# Substitutions in an antibody against a Chloroflexota SLT domain protein

The target is a transglycosylase SLT domain-containing protein from Chloroflexota, possibly a single domain of it.

Target sequence: MIDQVFGAYAPAAKRIATCESSMNPKARNTISIGGSHAEGLFQILYPSTWKGTSQASQSPYNASANIKAAHDIFVRDGHSWREWACQP

Starting antibody Fv: VH: QVQLVQSGAEVKKPGSSVKVSCKASGGSLSDYTIHWVRQAPGQGLEWMGIIGLVIDIAWYNQRFKGRVTITADESTSTAYMELSSLRSEDTAVYYCARIQISGDIYYYFDVWGQGTLVTVSS VL: DIVMTQTPLSLSVTPGQPASISCRSSQSLLKSDGRNKLHWYLQKPGQSPQLLIYEASNRFSGVPDRFSGSGSGTDFTLKISRVEAEDVGVYYCMQNRGAPLTFGQGTKLEIK

Modelled complex:
């Protein structure tokens, strides 16, 4: 799943998923940030950041959708992990 | 209540491999992540890697340079750690440990297995 | 890798006296949500490690109130207000702010 979406960047993506959610696709941070919460495998802010991804109609708790959304963010930022506190 | 039960002690020769099992019970499988931590005799704790049991995705400490493989069997709630190309410095107690996220994301090892002694000697 | 440095590495304490263990990280463990990703464990002789304190200052269920944790960012402290014989073992701090997860070297607590 991560390998298919991230290709050569998959090792870095797995490292971030490890420290962001401990590989738990159902992880939710109950602390609100601007009315949103960090959710899922890559801890993406829902709904604020999530709605701007290709996966806007999907649940952030769907592992495949969360991986694809994380990839969207990574690509739009010029192959950068800067939006994640946990860096590769 | 959650328990982690590990396989028994092993004696191995250098250059061989070992596979340690860790069977989990209690709770939902979707709430499980399993980590592996080792401790050489008289030494501190060293983190080896993680697996999500349901999503079957693992990540490893680069210190092991691809010698470690962590897998899971969701149907039996069992995780496995295999360490290859064994050396005498791999003699250690190997622990599995669990993180349970209970309604919020916070990260700690709340349940540990009993440990598995692996001895590597010629 | 985030380096975790514990001091002291060994501590000998008269029963009933306080003890204090320091843990310093090479980079901040504080996340933007206000949580410190720093946890304390005790490994009693012959046993698996057990969780004492999570997220710097929260006592885990069943941990006596003589144990307390404090600190933020890079400097953390575990305190035992009155050491008892059952507190003997090795204390570890651990971070999960980054990957790989890393532990301090351990602090051995003995009764003198």
């Amino acid at each position: 799943m991560i390998d298919q979406v991230f290709g050569a960047y998959a090792p870095a993506a797995k490292r971030i998923a490890t420290c962001e959610s401990s590989m738990n696709p159902k992880a939710r941070n109950t602390i609100s940030i601007g009315g949103s919460h960090a959710e899922g495998l890559f801890q993406i802010l829902y709904p604020s950041t999530w709605k701007g991804t290709s996966q806007a109609s999907q649940s952030p708790y769907n592992a495949s959708a969360n991986i694809k959304a994380a990839h969207d963010i990574f690509v739009r930022d010029g192959h950068s992990w800067r939006e994640w506190a946990c860096q590769p | 209540q959650v328990q982690l039960v590990q396989s028994g002690a092993e004696v191995k020769k250098p250059g061989s491999s070992v596979k340690v099992s860790c069977k989990a019970s209690g709770g939902s499988l979707s709430d499980y992540t399993i980590h592996w931590v080792r401790q050489a005799p008289g030494q501190g704790l060293e983190w080896m890697g993680i697996i999500g049991l349901v999503i079957d995705i693992a990540w490893y400490n680069q210190r092991f340079k691809g010698r470690v493989t962590i897998t899971a069997d969701e149907s039996t709630s069992t995780a496995y750690m295999e360490l290859s190309s064994l050396r005498s410095e791999d003699t250690a107690v190997y622990y599995c440990a669990r993180i349970q996220i209970s309604g919020d994301i916070y990260y700690y090892f709340d349940v540990w297995g009993q440990g598995t002694l692996v001895t590597v000697s010629s | 890798d985030i380096v975790m440095t514990q001091t002291p590495l060994s501590l000998s304490v008269t029963p009933g006296q306080p003890a204090s263990i320091s843990c310093r990280s090479s980079q901040s463990l504080l996340k933007s949500d206000g949580r410190n990703k720093l946890h304390w464990y005790l490994q009693k002789p012959g046993q698996s490690p057990q969780l004492l304190i999570y997220e710097a200052s929260n006592r885990f269920s069943g941990v006596p109130d003589r144990f307390s944790g404090s600190g933020s960012g890079t400097d953390f402290t575990l305190k035992i207000s009155r050491v008892e014989a059952e507190d003997v073992g090795v204390y570890y701090c651990m971070q999960n702010r980054g990957a790989p997860l890393t532990f301090g070297q351990g602090t051995k607590l003995e009764i003198k």

The site spans a helical stretch that includes target K14, R15, T18 and E20, and the loop that follows, from S22 to I31. Numbering is sequential along each chain, and antibody residues are labelled heavy or light. All structures and binding outcomes here are computed rather than measured. Each candidate is built from the best design so far, the parent, and compared with it.

## Heavy Y107M

With heavy Y107M in CDR-H3, the candidate is predicted to bind more tightly. Tyrosine rests against target S22 alone, whereas methionine lies along C19, E20, S21 and S22. A flexible side chain probably follows the end of the helix better than a rigid ring. This candidate becomes the parent.

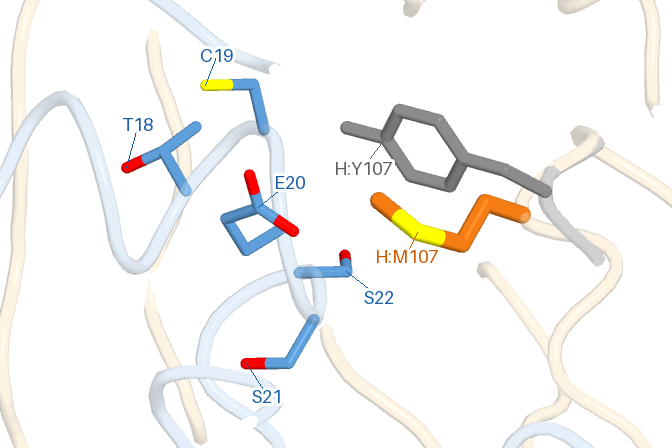
Heavy Y107M beside target T18 to S22, with the old side chain gray, the new one orange and target residues blue. Each close-up shows one of several predicted models, with close polar atoms joined by dashes; the text follows the consensus of the predictions, so the two can differ.

## Heavy Q100E, heavy I101N and light L101H

Computed binding goes up with heavy Q100E, heavy I101N and light L101H, and all are kept. Heavy N101 still lies against target N24 and adds a hydrogen bond to it through its own backbone. Light H101 newly grazes target T18 and C19, while heavy position 100 has no lasting contact before or after. The new bond may help, but no substitution can be credited alone.

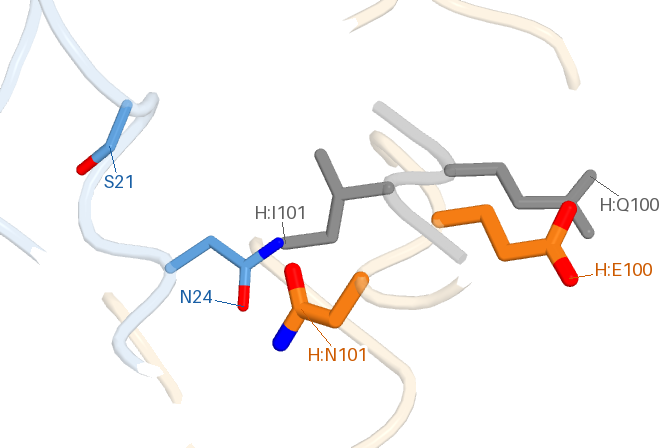
Heavy I101N and Q100E with target S21 and N24.

## Heavy I50Y, heavy I57Y and light R35Y

The candidate carrying heavy I50Y, heavy I57Y and light R35Y is predicted to bind much more weakly. In the parent, both CDR-H2 isoleucines touch target M23, and light R35 hydrogen-bonds to target N29. The candidate cannot be placed reliably on the target, so crowding by the rings is only a guess.

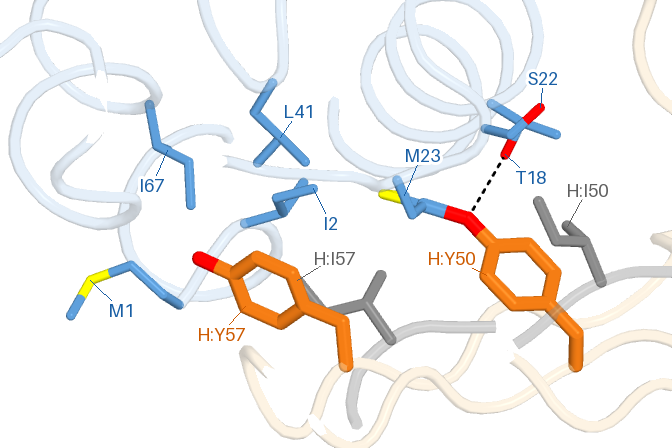
Heavy I50Y and I57Y near target I2, T18, S22 and M23.

## Heavy W59N, light D33S and light G98M

Combining heavy W59N, light D33S and light G98M sends computed binding sharply down. Heavy N59 still meets target K14 and R15 and adds a hydrogen bond to T18. Light S33 keeps the aspartate's partners, and light position 98 stays peripheral. However, light A99 loses its backbone bond to target R15. That loss, or giving up tryptophan's broad surface, may outweigh the added bond.

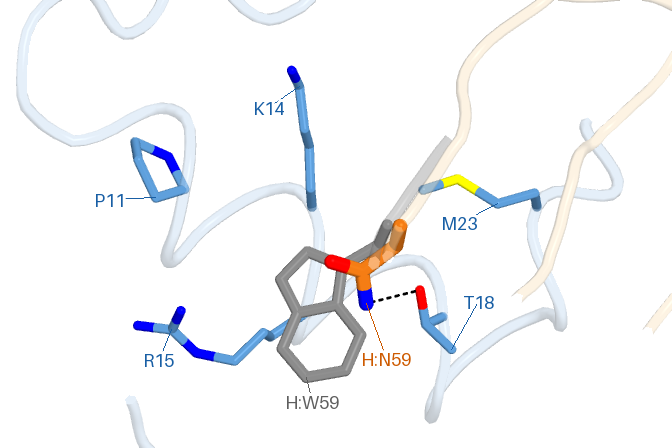
Heavy W59N with target K14, R15 and T18.

## Heavy H35Q

Heavy H35Q alone makes predicted binding much weaker. The CDR-H1 histidine hydrogen-bonds to target S22, while glutamine makes no stable contact. Glutamine can also form hydrogen bonds, so the ring's shape and placement probably matter.

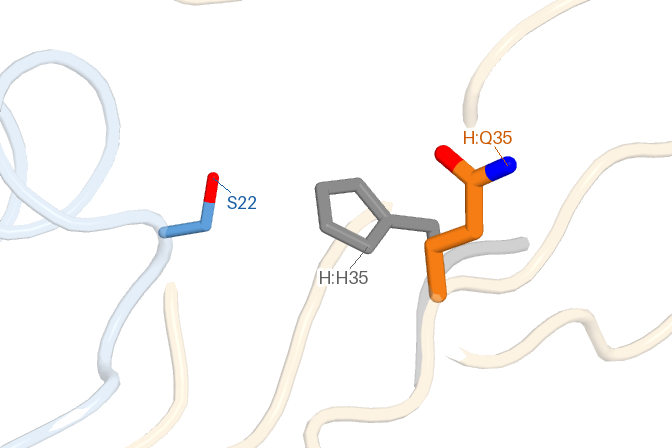
Heavy H35Q with target S22.

## Heavy S30N and light R97K

With heavy S30N and light R97K, the candidate is predicted to bind more tightly and becomes the parent. Heavy position 30 gives up a hydrogen bond to target K26. Light position 97 trades a bond to the target A85 backbone for glancing contact with C19, A85 and C86. These contacts do not explain the gain.

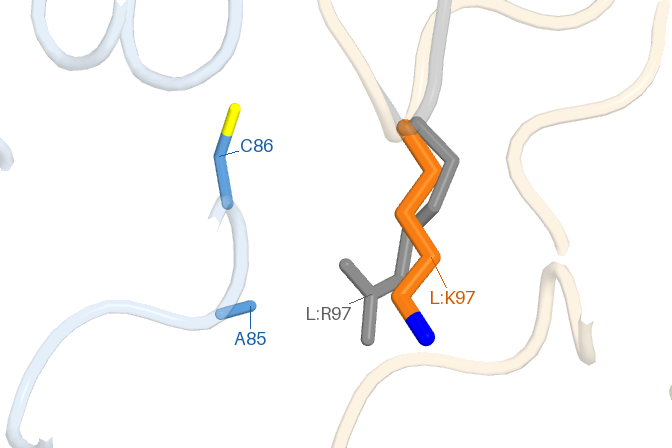
Light R97K with target A85 and C86.

## Heavy H35F and light R35K

Computed binding falls steeply with heavy H35F and light R35K. Heavy H35 only brushes target S22 in this parent, while light R35 bonds to target N29 and leans on I31. Neither replacement holds a contact, and nearby heavy residues lose some packing against target T18, S22 and M23. Either substitution could be responsible.

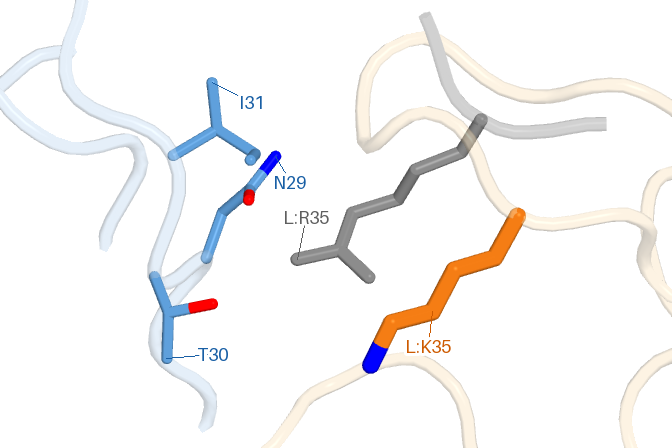
Light R35K with target N29, T30 and I31.

## Light D33L

Light D33L, in CDR-L1, is predicted to bind more weakly. Leucine keeps contact with target I31 and reaches target I33, but cannot make aspartate's hydrogen bond to N29. The added nonpolar contact apparently does not repay the lost bond.

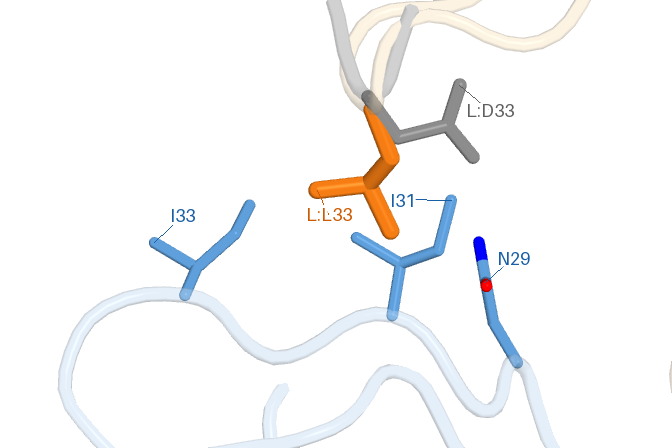
Light D33L with target N29, I31 and I33.

## Heavy I50M, heavy D104S and light D33L

When heavy I50M and heavy D104S accompany light D33L, computed binding goes far down. The original residues pack against target T18, S22 and M23 and hydrogen-bond to T30 and N29. No dependable complex emerges to show what replaces these contacts, but the larger drop than with light D33L alone suggests a further cost from the heavy pair.

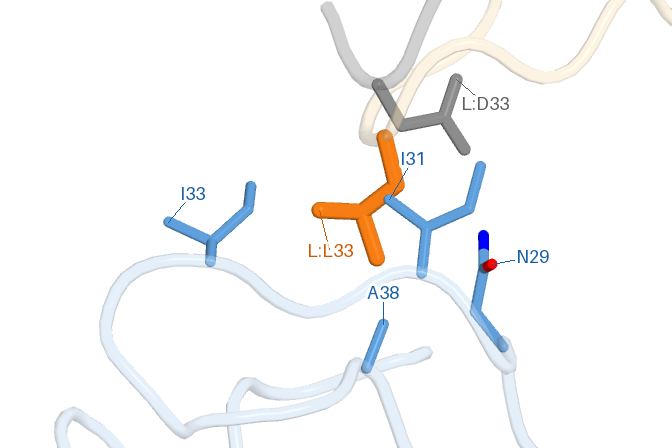
Light D33L with target N29, I31, I33 and A38.

## Heavy G103L, heavy I105Y and light K97F

Together, heavy G103L, heavy I105Y and light K97F weaken predicted binding. Heavy L103 and light F97 remain at the fringe. Heavy Y105 keeps the backbone bond to target R28, but its packing shifts from Q43 toward A27 and R28. Heavy D104 loses its bond to the target T30 backbone, perhaps because its bulkier neighbours displace it.

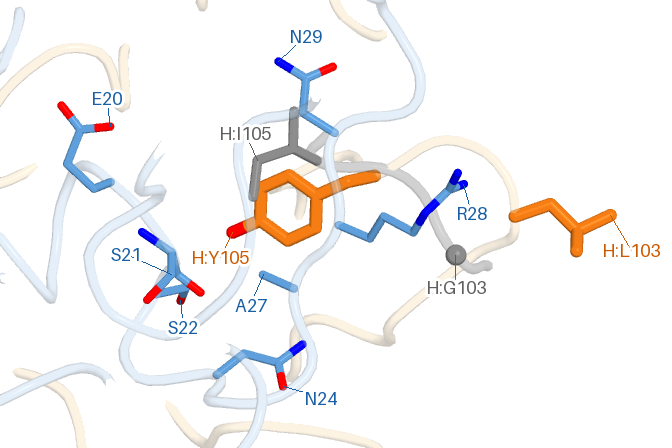
Heavy I105Y and G103L near target A27, R28 and N29.

## Heavy I105L

Computed binding goes down with heavy I105L. Both isomers make the backbone bond to target R28 and touch N29 and Q43, so the contacts offer no explanation. Isoleucine's branch near the backbone may help shape CDR-H3.

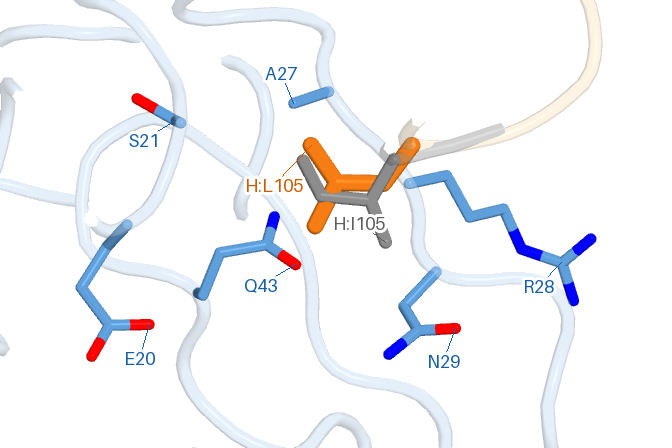
Heavy I105L with target R28, N29 and Q43.

## Heavy T33N and light K97I

Predicted binding is about unchanged with heavy T33N and light K97I, so the parent stays. Heavy N33 still hydrogen-bonds to target S22, though no longer to its backbone, and loses M23. Light I97 settles against target A85, and heavy N101 gains bonds to target S21 and N24. Gains and losses may cancel.

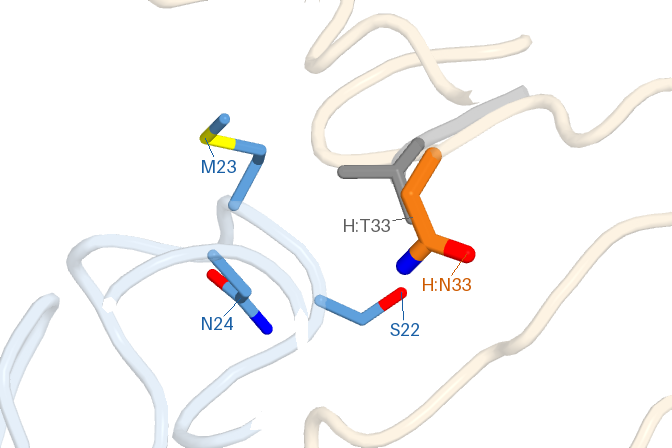
Heavy T33N with target S22, M23 and N24.

## Heavy W59H, light A99K and light H101L

A candidate with heavy W59H, light A99K and light H101L is predicted to bind far more weakly. In the parent, these positions face the helix: heavy W59 bonds to the target P11 backbone and covers K14 and R15, light A99 bonds to target R15, and light H101 grazes target T18 and C19. The new binding geometry is uncertain, leaving the cause unresolved.

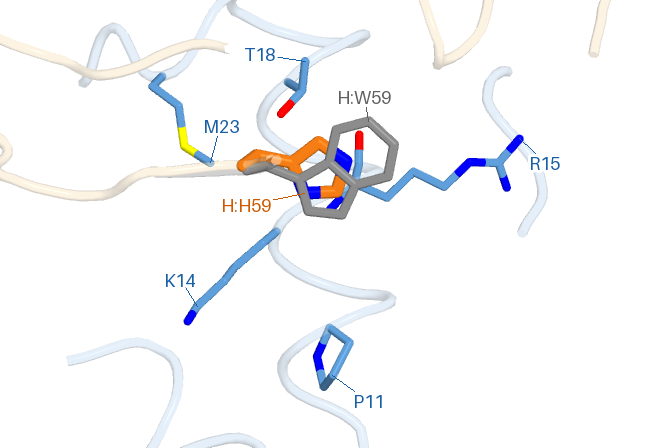
Heavy W59H, laid onto the parent's pose, with target P11, K14 and R15.

## Heavy D31Y, heavy M107Y and light K97R

Heavy D31Y with the reversions heavy M107Y and light K97R lowers computed binding greatly. Heavy position 31 has no persistent contact either way, and light R97 rests on target A85. Heavy Y107 loses methionine's packing along target C19 to S22. This likely contributes, since methionine also outranks tyrosine when nothing else changes.

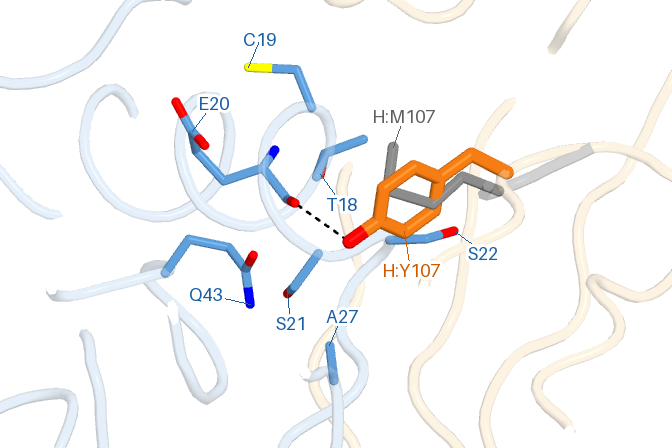
Heavy M107Y with target C19, E20, S21 and S22.

## Light K31I

With light K31I, the antibody is predicted to bind more weakly. The CDR-L1 lysine forms a salt bridge with target E20, while isoleucine touches target A85 instead. The charge pair appears to be worth more than this packing.

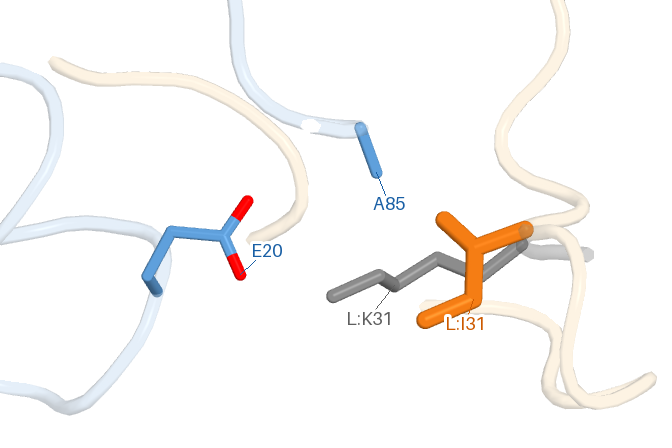
Light K31I with target E20 and A85.

## Heavy T33I and heavy D104N

Computed binding drops sharply with heavy T33I and heavy D104N. Heavy I33 lacks the hydroxyl to bond with target S22 and contacts N24 instead. Heavy N104 loses the bonds to target T30 and only skims R28. The bonds from heavy I105 to target R28 and light R35 to target N29 also vanish, suggesting that the hold on the whole loop shifts.

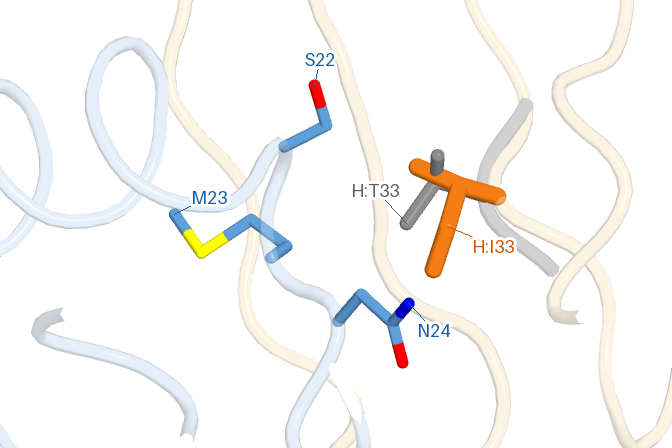
Heavy T33I with target S22, M23 and N24.

## Heavy S30N, Q100E, I101N and Y107M with light R97K and L101H

The best design overall carries these substitutions. It is predicted to bind much more tightly than the starting antibody, and its interface is modelled with confidence.

Final sequences: VH: QVQLVQSGAEVKKPGSSVKVSCKASGGSLNDYTIHWVRQAPGQGLEWMGIIGLVIDIAWYNQRFKGRVTITADESTSTAYMELSSLRSEDTAVYYCARIENSGDIYMYFDVWGQGTLVTVSS VL: DIVMTQTPLSLSVTPGQPASISCRSSQSLLKSDGRNKLHWYLQKPGQSPQLLIYEASNRFSGVPDRFSGSGSGTDFTLKISRVEAEDVGVYYCMQNKGAPHTFGQGTKLEIK

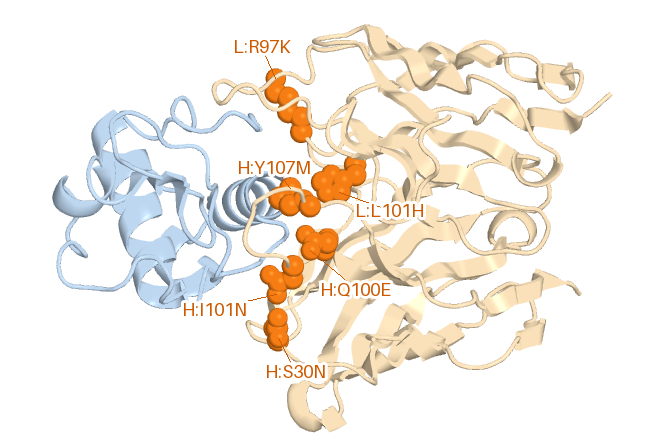
The whole final complex, with the target pale blue, the antibody pale orange and side chains that differ from the start as orange spheres.

## What the predictions favor

Along the helix and around target M23, the predictions favor close, mostly nonpolar packing. The clearest case is flexible methionine over tyrosine at heavy 107. Heavy I50, I57 and W59 also appear worth keeping, although they are changed only in combinations. Heavy W47 and I55 complete this surface and are untested.

Elsewhere they favor precisely placed side chains. Single substitutions support histidine at heavy 35 near target S22, a positive lysine at light 31 opposite target E20, a hydrogen-bonding aspartate at light 33 for target N29, and isoleucine at heavy 105 against the loop. Combined substitutions suggest, less firmly, keeping heavy D104 for target T30, light R35 for target N29, and a small polar residue at heavy 33 for target S22.

They disfavor trading these polar contacts for hydrophobic ones and, more tentatively, adding aromatic bulk at the interface isoleucines. Even a swap between isomers can lower computed binding, so a similar side chain should not be assumed to fit equally well.